Student: The target is thioredoxin from Methanothermobacter thermautotrophicus, and the binder is a nanobody of 120 residues.

The target sequence is: MMKIQIYGTGCANCQMLEKNAREAVKELGIDAEFEKIKEMDQILEAGLTALPGLAVDGELKIMGRVASKEEIKKILS

The starting nanobody is: QVQLVESGGGVVQPGRSLRLSCAASGFTSSTVYMGWYRQAPGKQRELVASIYIYYGTINYADSVKGRFTISRDNSKNTMYLQMNSLKPEDTAVYYCAKADMTYYNFRAYWGQGTQVTVSS

Here is the predicted structure of the unmutated complex.
């Protein structure tokens, strides 16, 4: 099962990135589990200097912006 | 331009103390987090101690609990790490970190590091 990490503190951009990622997963028909990571200690240890962030199976793919659903579909394909 | 500058590192004998300082400049008043991290040769950077500014929550790595104390002054310009009962395994480059958050943006900043060496 693919794991998708959403790094964010609950801000509007963080929520939008999560929404776009969930829509991408749904449209691709893949089986994925979402993890929300909000603690600064974890965010900084993962190497992020900006939020929101998206990682796939622990590999950081997006940092500091809201990727579109279509971009995320490409990342997940 | 945001800058973090660490100071207070040095070479000390086991059992002694050091006090690290992290001076911040160019920062806005939107700071939500400050922390100390360390990296020993051949190891990954690890959390030592942190403060969440708004709630006042303080976290410590298990390896330093009871020996190290993180603090900052009321001006919010300087963070400290009091390191007591130092051990050889505390030898590392120590980095301070700061996170700023506004409604729209999050940014993390790192200092250049200060060396702490504990040896007999």

Where is the site?

Tutor: On the target, it covers helical residues M40, D41, I43, L44 and E45, and loop residues T9, E39 and G47 to L51, mixing acidic and hydrophobic side chains. All structures and binding effects here are computed, not measured. Numbering runs sequentially along each chain, with no antibody scheme.

Student: Does the nanobody bind the target better with V32I?

Tutor: No, it is predicted to bind about the same. V32, in CDR1, only grazes the target's M40, and isoleucine does likewise despite its extra carbon. The starting design remains the parent, the best so far, from which mutants are made.

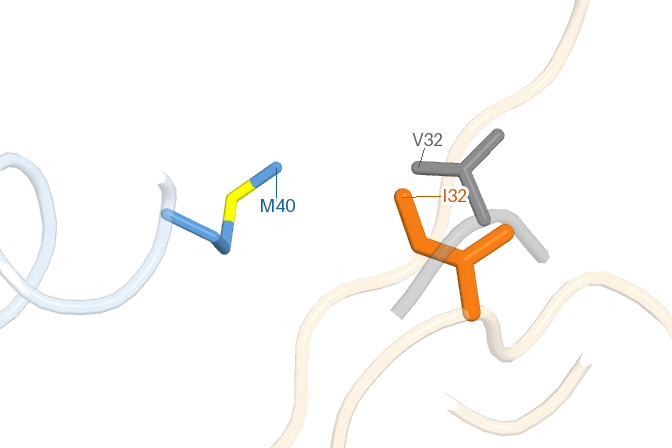
V32I beside the target's M40, with the old side chain gray, the new one orange and target residues blue. Each close-up shows one of several predicted models, with close polar atoms joined by dashes; the text counts only contacts that most of the models share.

Student: Is binding preserved in the Y103D mutant?

Tutor: Preserved and slightly improved, in the prediction. Neither tyrosine nor aspartate at this CDR3 position keeps a contact with the target, so the contacts don't explain the gain. Y103D is carried forward.

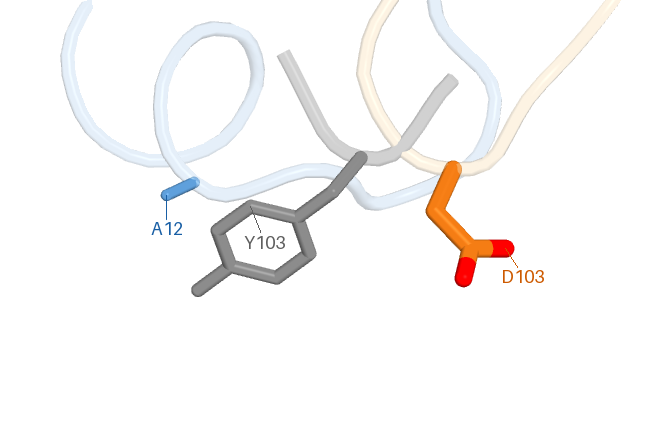
Y103D, shown with the target's A12.

Student: Does V32I+Y33V+T57R favour binding or disfavour it?

Tutor: It favours predicted binding, and this becomes the parent. In CDR1, Y33 lies against the target's M40, D41 and L44 and hydrogen-bonds to D41. The smaller valine keeps only M40, against which I32 now rests too. Position 57, in CDR2, has no lasting contact before or after.

Elsewhere, the binder's S50 and Y52 close in on the target's D41, with Y52 adding a hydrogen bond there and giving up its packing on M40. The binder's A108 loses its backbone hydrogen bond and packing with the target's T49. Removing the bulky ring may let CDR2 settle around D41, but no single replacement can take the credit.

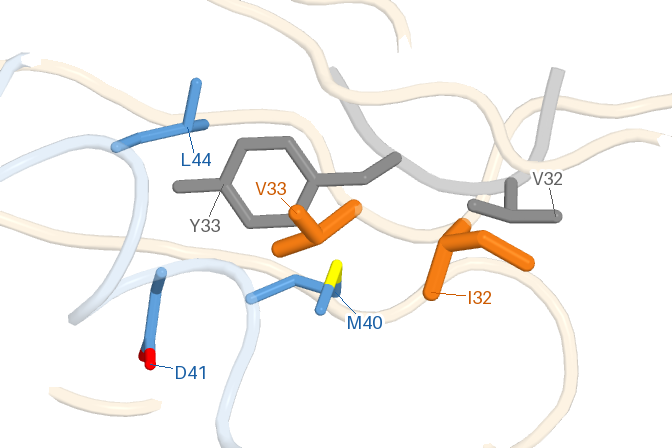
Y33V and V32I, with the target's M40, D41 and L44.

Student: Does M101I make the nanobody bind better?

Tutor: No, modelled binding is about the same. M101, in CDR3, leans on the target's M40, whereas the shorter, branched isoleucine just brushes M40 and T9. That packing seems to matter little, and the parent stays.

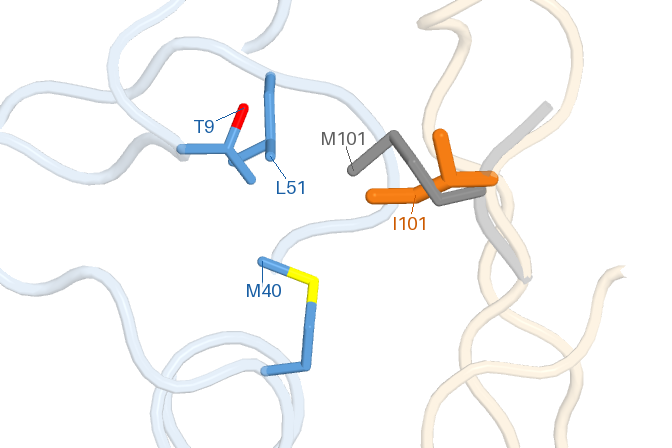
M101I, with the target's T9, M40 and L51.

Student: Is binding preserved with F106Y?

Tutor: Yes, it is predicted to be essentially preserved. F106, in CDR3, nestles among the target's M40, I43, T49, A50 and L51. Tyrosine keeps all of these and adds a hydrogen bond to the backbone of the target's L48. The shared ring probably does the work on this largely hydrophobic patch. The parent keeps F106.

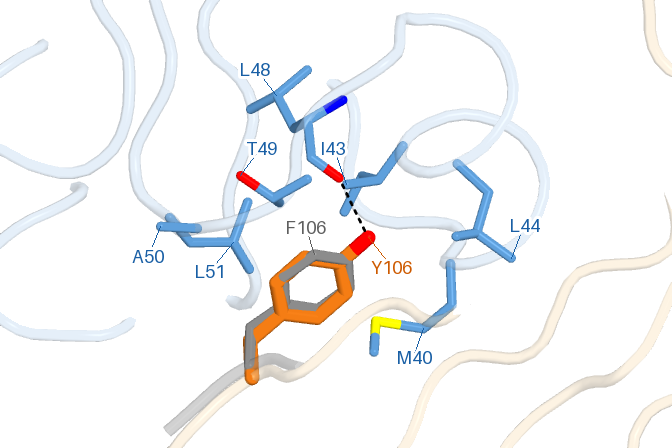
F106Y among the target's M40, I43, L44 and L48 to L51.

Student: Does Y52D favour binding or disfavour it?

Tutor: Neither, it seems from the prediction. Y52, in CDR2, hydrogen-bonds to the target's E39 and D41 and to the backbone of M40 and D41. Aspartate loses those bonds, rests on M40 and puts a negative charge near E39.

The binder's V33 gains packing on the target's D41 and L44, and its Y54 on T9. Meanwhile its M101 and F106 leave M40, and its L47 loses a backbone hydrogen bond to E45. The gains may offset the losses. The parent is unchanged.

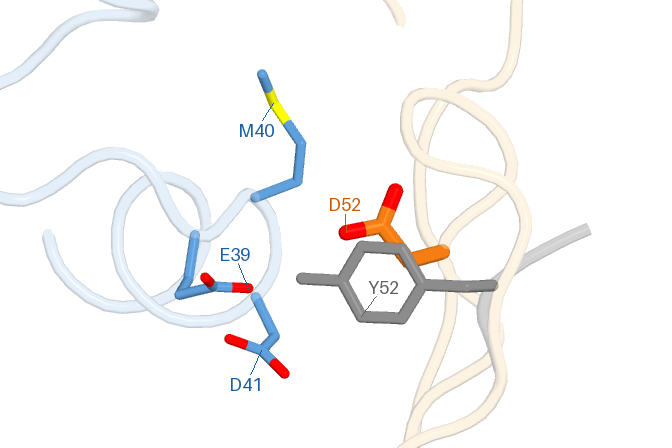
Y52D, with the target's E39, M40 and D41.

Student: Does the nanobody bind better with Y52N?

Tutor: No, it is predicted to be far worse. The mutant has no reliable placement on the target, so there are no new contacts to read. Losing tyrosine's hydrogen bonds can't be the whole reason, since the similarly sized aspartate loses them and is tolerated. Y52 stays.

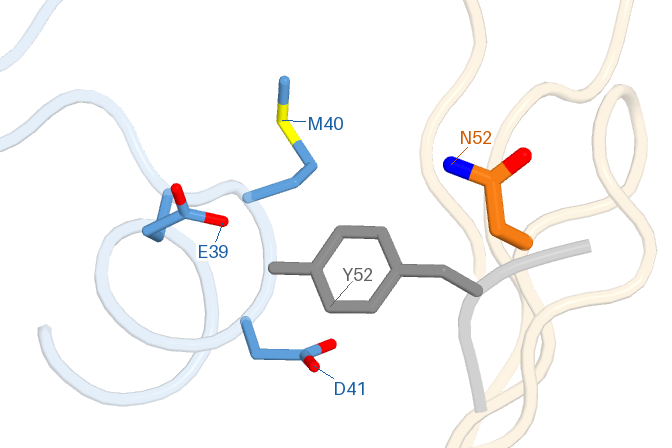
Y52N, with the target's E39, M40 and D41.

Student: Is binding preserved in the Y52R mutant?

Tutor: No, computed binding is reduced. Arginine forms salt bridges with the target's E39 and D41, but lacks tyrosine's bonds to the backbone. The binder's A108 regains the target's T49, while its Y37 loses a hydrogen bond to D41's backbone, its S50 loses packing on D41, and its M101 leaves M40. Matching charges apparently don't make up for the altered fit, and the parent stands.

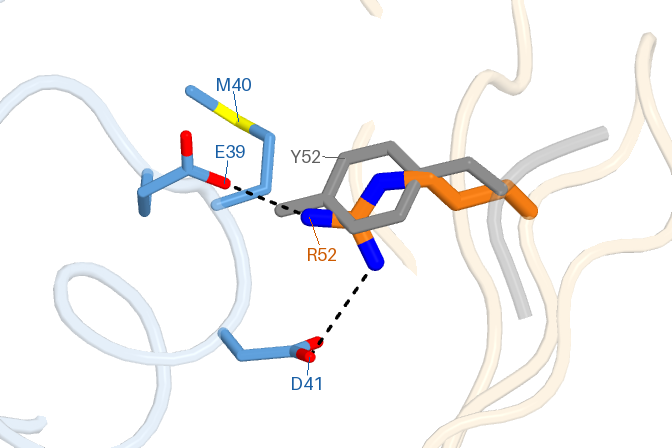
Y52R, with the target's E39, M40 and D41.

Student: Does Y54R+N105T favour binding or disfavour it?

Tutor: The prediction favours it, and both replacements are kept. Neither position 54 in CDR2 nor 105 in CDR3 holds on to the target, before or after. Extra positive charge might suit this acidic site from a distance, but the contacts give no explanation, and the two effects can't be separated.

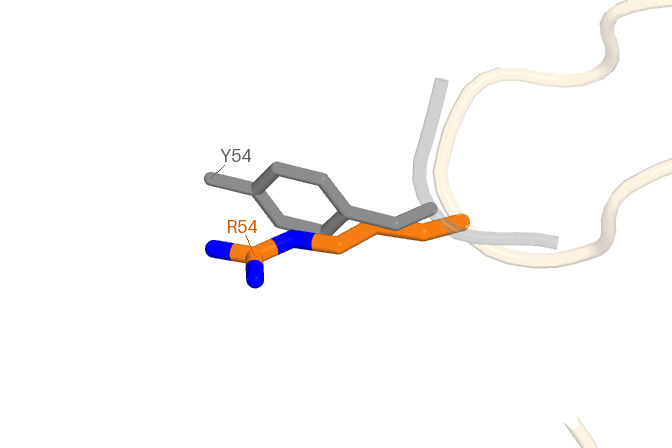
Y54R, with no target residue near enough to draw.

Student: Is binding better with S50H+F106V?

Tutor: No, it is expected to be far worse, and the mutant is dropped. In the parent, S50 in CDR2 sits against the target's D41 and hydrogen-bonds to it, while F106 covers the hydrophobic patch. The mutant yields no trustworthy complex. Histidine may crowd D41 and valine may be too small for the patch, but either or both could be responsible.

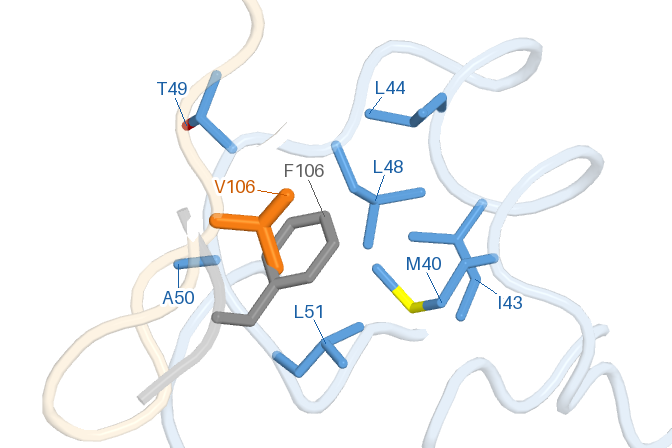
F106V among the target's M40, I43, L44 and L48 to L51.

Student: Is binding preserved with R57N?

Tutor: No, predicted binding is greatly reduced. Although R57 had no stable partner when it arrived, in this parent it forms a salt bridge with the target's E39. The shorter, neutral asparagine makes no lasting contact.

The binder also loses V33's packing on the target's M40, S50's on D41, and Y37's bond to D41's backbone, while its Y52 gains packing on M40 and its A108 a backbone bond with T49. The salt bridge may help hold the nanobody in position. R57 stays.

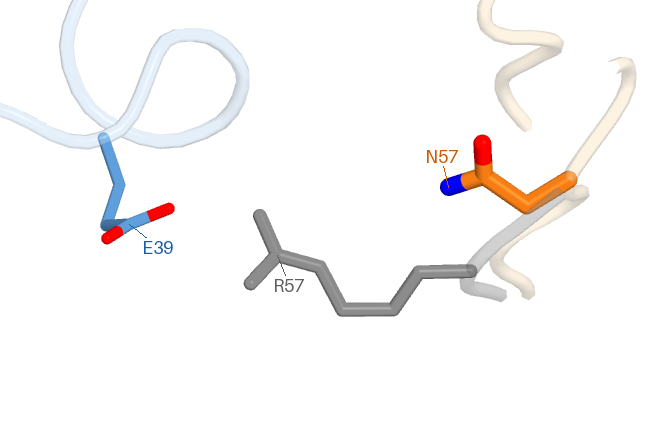
R57N, with the target's E39.

Student: Does Y55D favour binding or disfavour it?

Tutor: It slightly favours modelled binding, and joins the parent. This CDR2 position has no persistent contact as tyrosine or aspartate, so the gain is unexplained. It does caution against assuming that an acidic site penalizes every added negative charge.

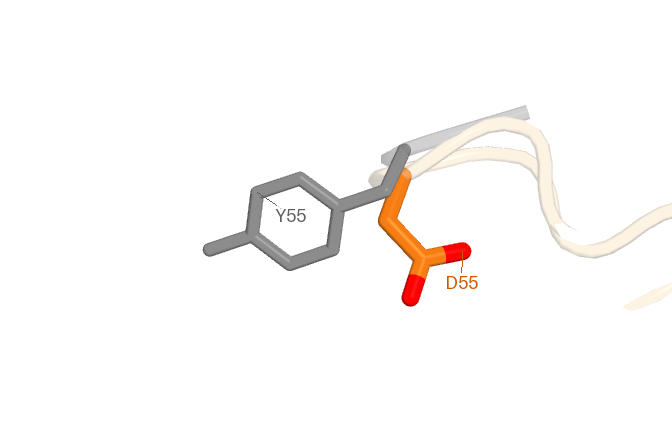
Y55D, with no target residue near enough to draw.

Student: Does the nanobody bind better with F106Y+A108I?

Tutor: No, far worse by prediction, so the parent is retained. Its F106 occupies the hydrophobic patch, and its A108, also in CDR3, skims the target's L44, L48 and T49. No dependable arrangement emerges for the mutant. Because F106Y alone is tolerated in an earlier parent, suspicion falls on isoleucine's bulk, alone or together with tyrosine.

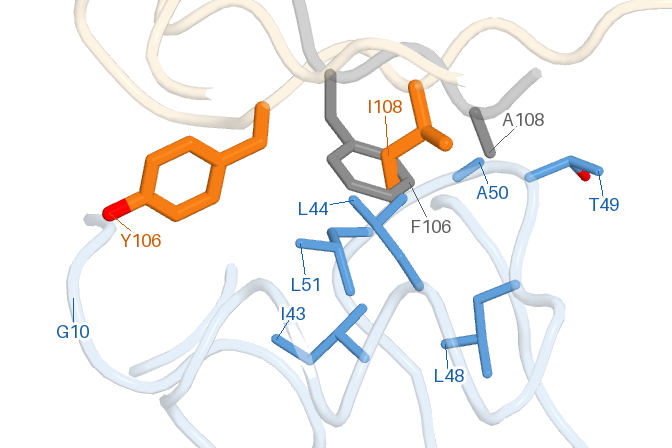
F106Y and A108I, with target residues including I43, L44 and L48 to L51.

Student: Is binding preserved in the A99Q mutant?

Tutor: No, computed binding falls sharply. A99, in CDR3, tucks its methyl group against the target's M40 and L44. Glutamine is longer and polar, and probably fits poorly there, though the mutant's placement is too uncertain to show this. The parent keeps A99.

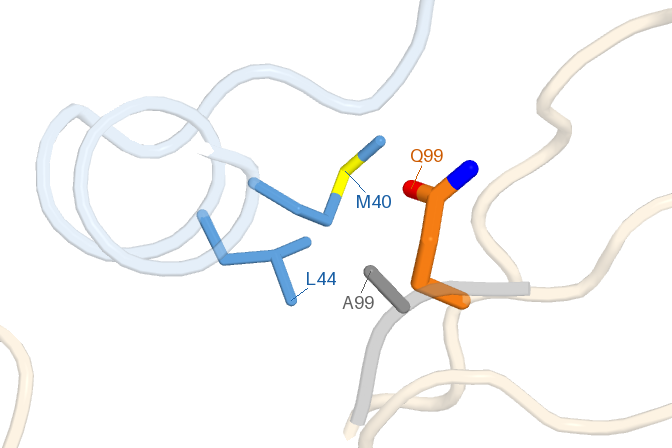
A99Q, with the target's M40 and L44.

Student: With Y55D now in the parent, does R57N favour binding or disfavour it?

Tutor: It disfavours predicted binding, plainly though less severely than before. The salt bridge to the target's E39 disappears again, and asparagine finds no partner. The binder's M101 gains packing on the target's M40, apparently too little to compensate. R57 stays.

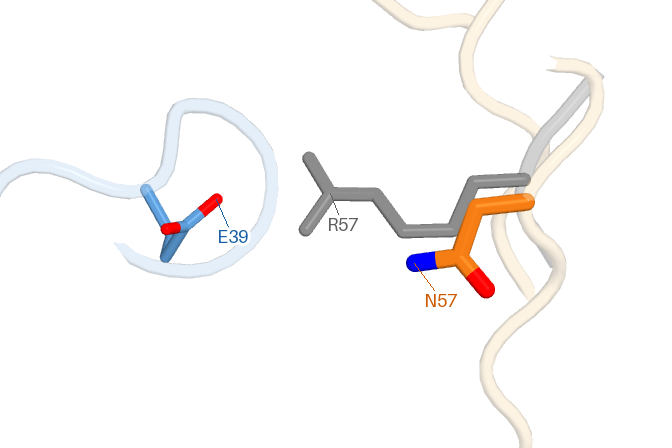
R57N, shown beside the target's E39.

Student: Which design is best overall?

Tutor: The one carrying V32I+Y33V+Y54R+Y55D+T57R+Y103D+N105T. It is predicted to bind far better than the start, with moderate confidence in its interface.

Its sequence is: QVQLVESGGGVVQPGRSLRLSCAASGFTSSTIVMGWYRQAPGKQRELVASIYIRDGRINYADSVKGRFTISRDNSKNTMYLQMNSLKPEDTAVYYCAKADMTDYTFRAYWGQGTQVTVSS

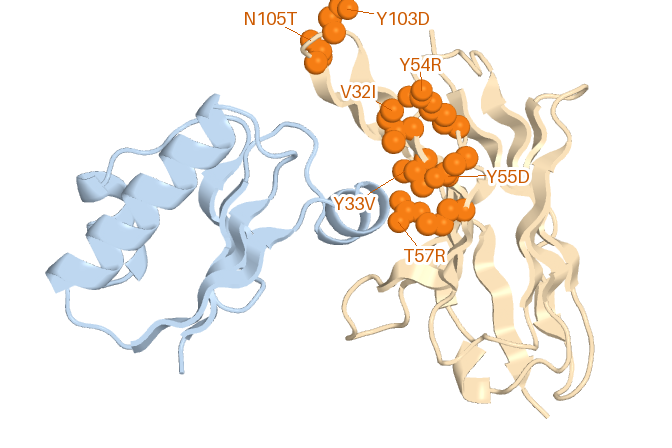
The whole final complex, with the target pale blue, the binder pale orange and side chains that differ from the start as orange spheres.

Student: So what does this target want from a binder?

Tutor: The predictions favour polar partners for its acidic residues. The binder's S50, Y52 and N59 hydrogen-bond to the target's D41, while its Y52 and a long, positive R57 engage E39. In the binder's framework, Y37 and L47 add packing and hydrogen bonds around the target's D41 and E45.

For the hydrophobic surface, they favour an aromatic ring at binder position 106, modest aliphatic side chains at 32 and 33 against the target's M40, and a small alanine at 99, with the binder's W110 against the target's L44.

They argue against glutamine at 99, asparagine or arginine at 52, asparagine at 57, and the pairs S50H+F106V and F106Y+A108I. Some predicted gains come from loop positions with no steady contact, whereas an added hydrogen bond or salt bridge is no guarantee of improvement.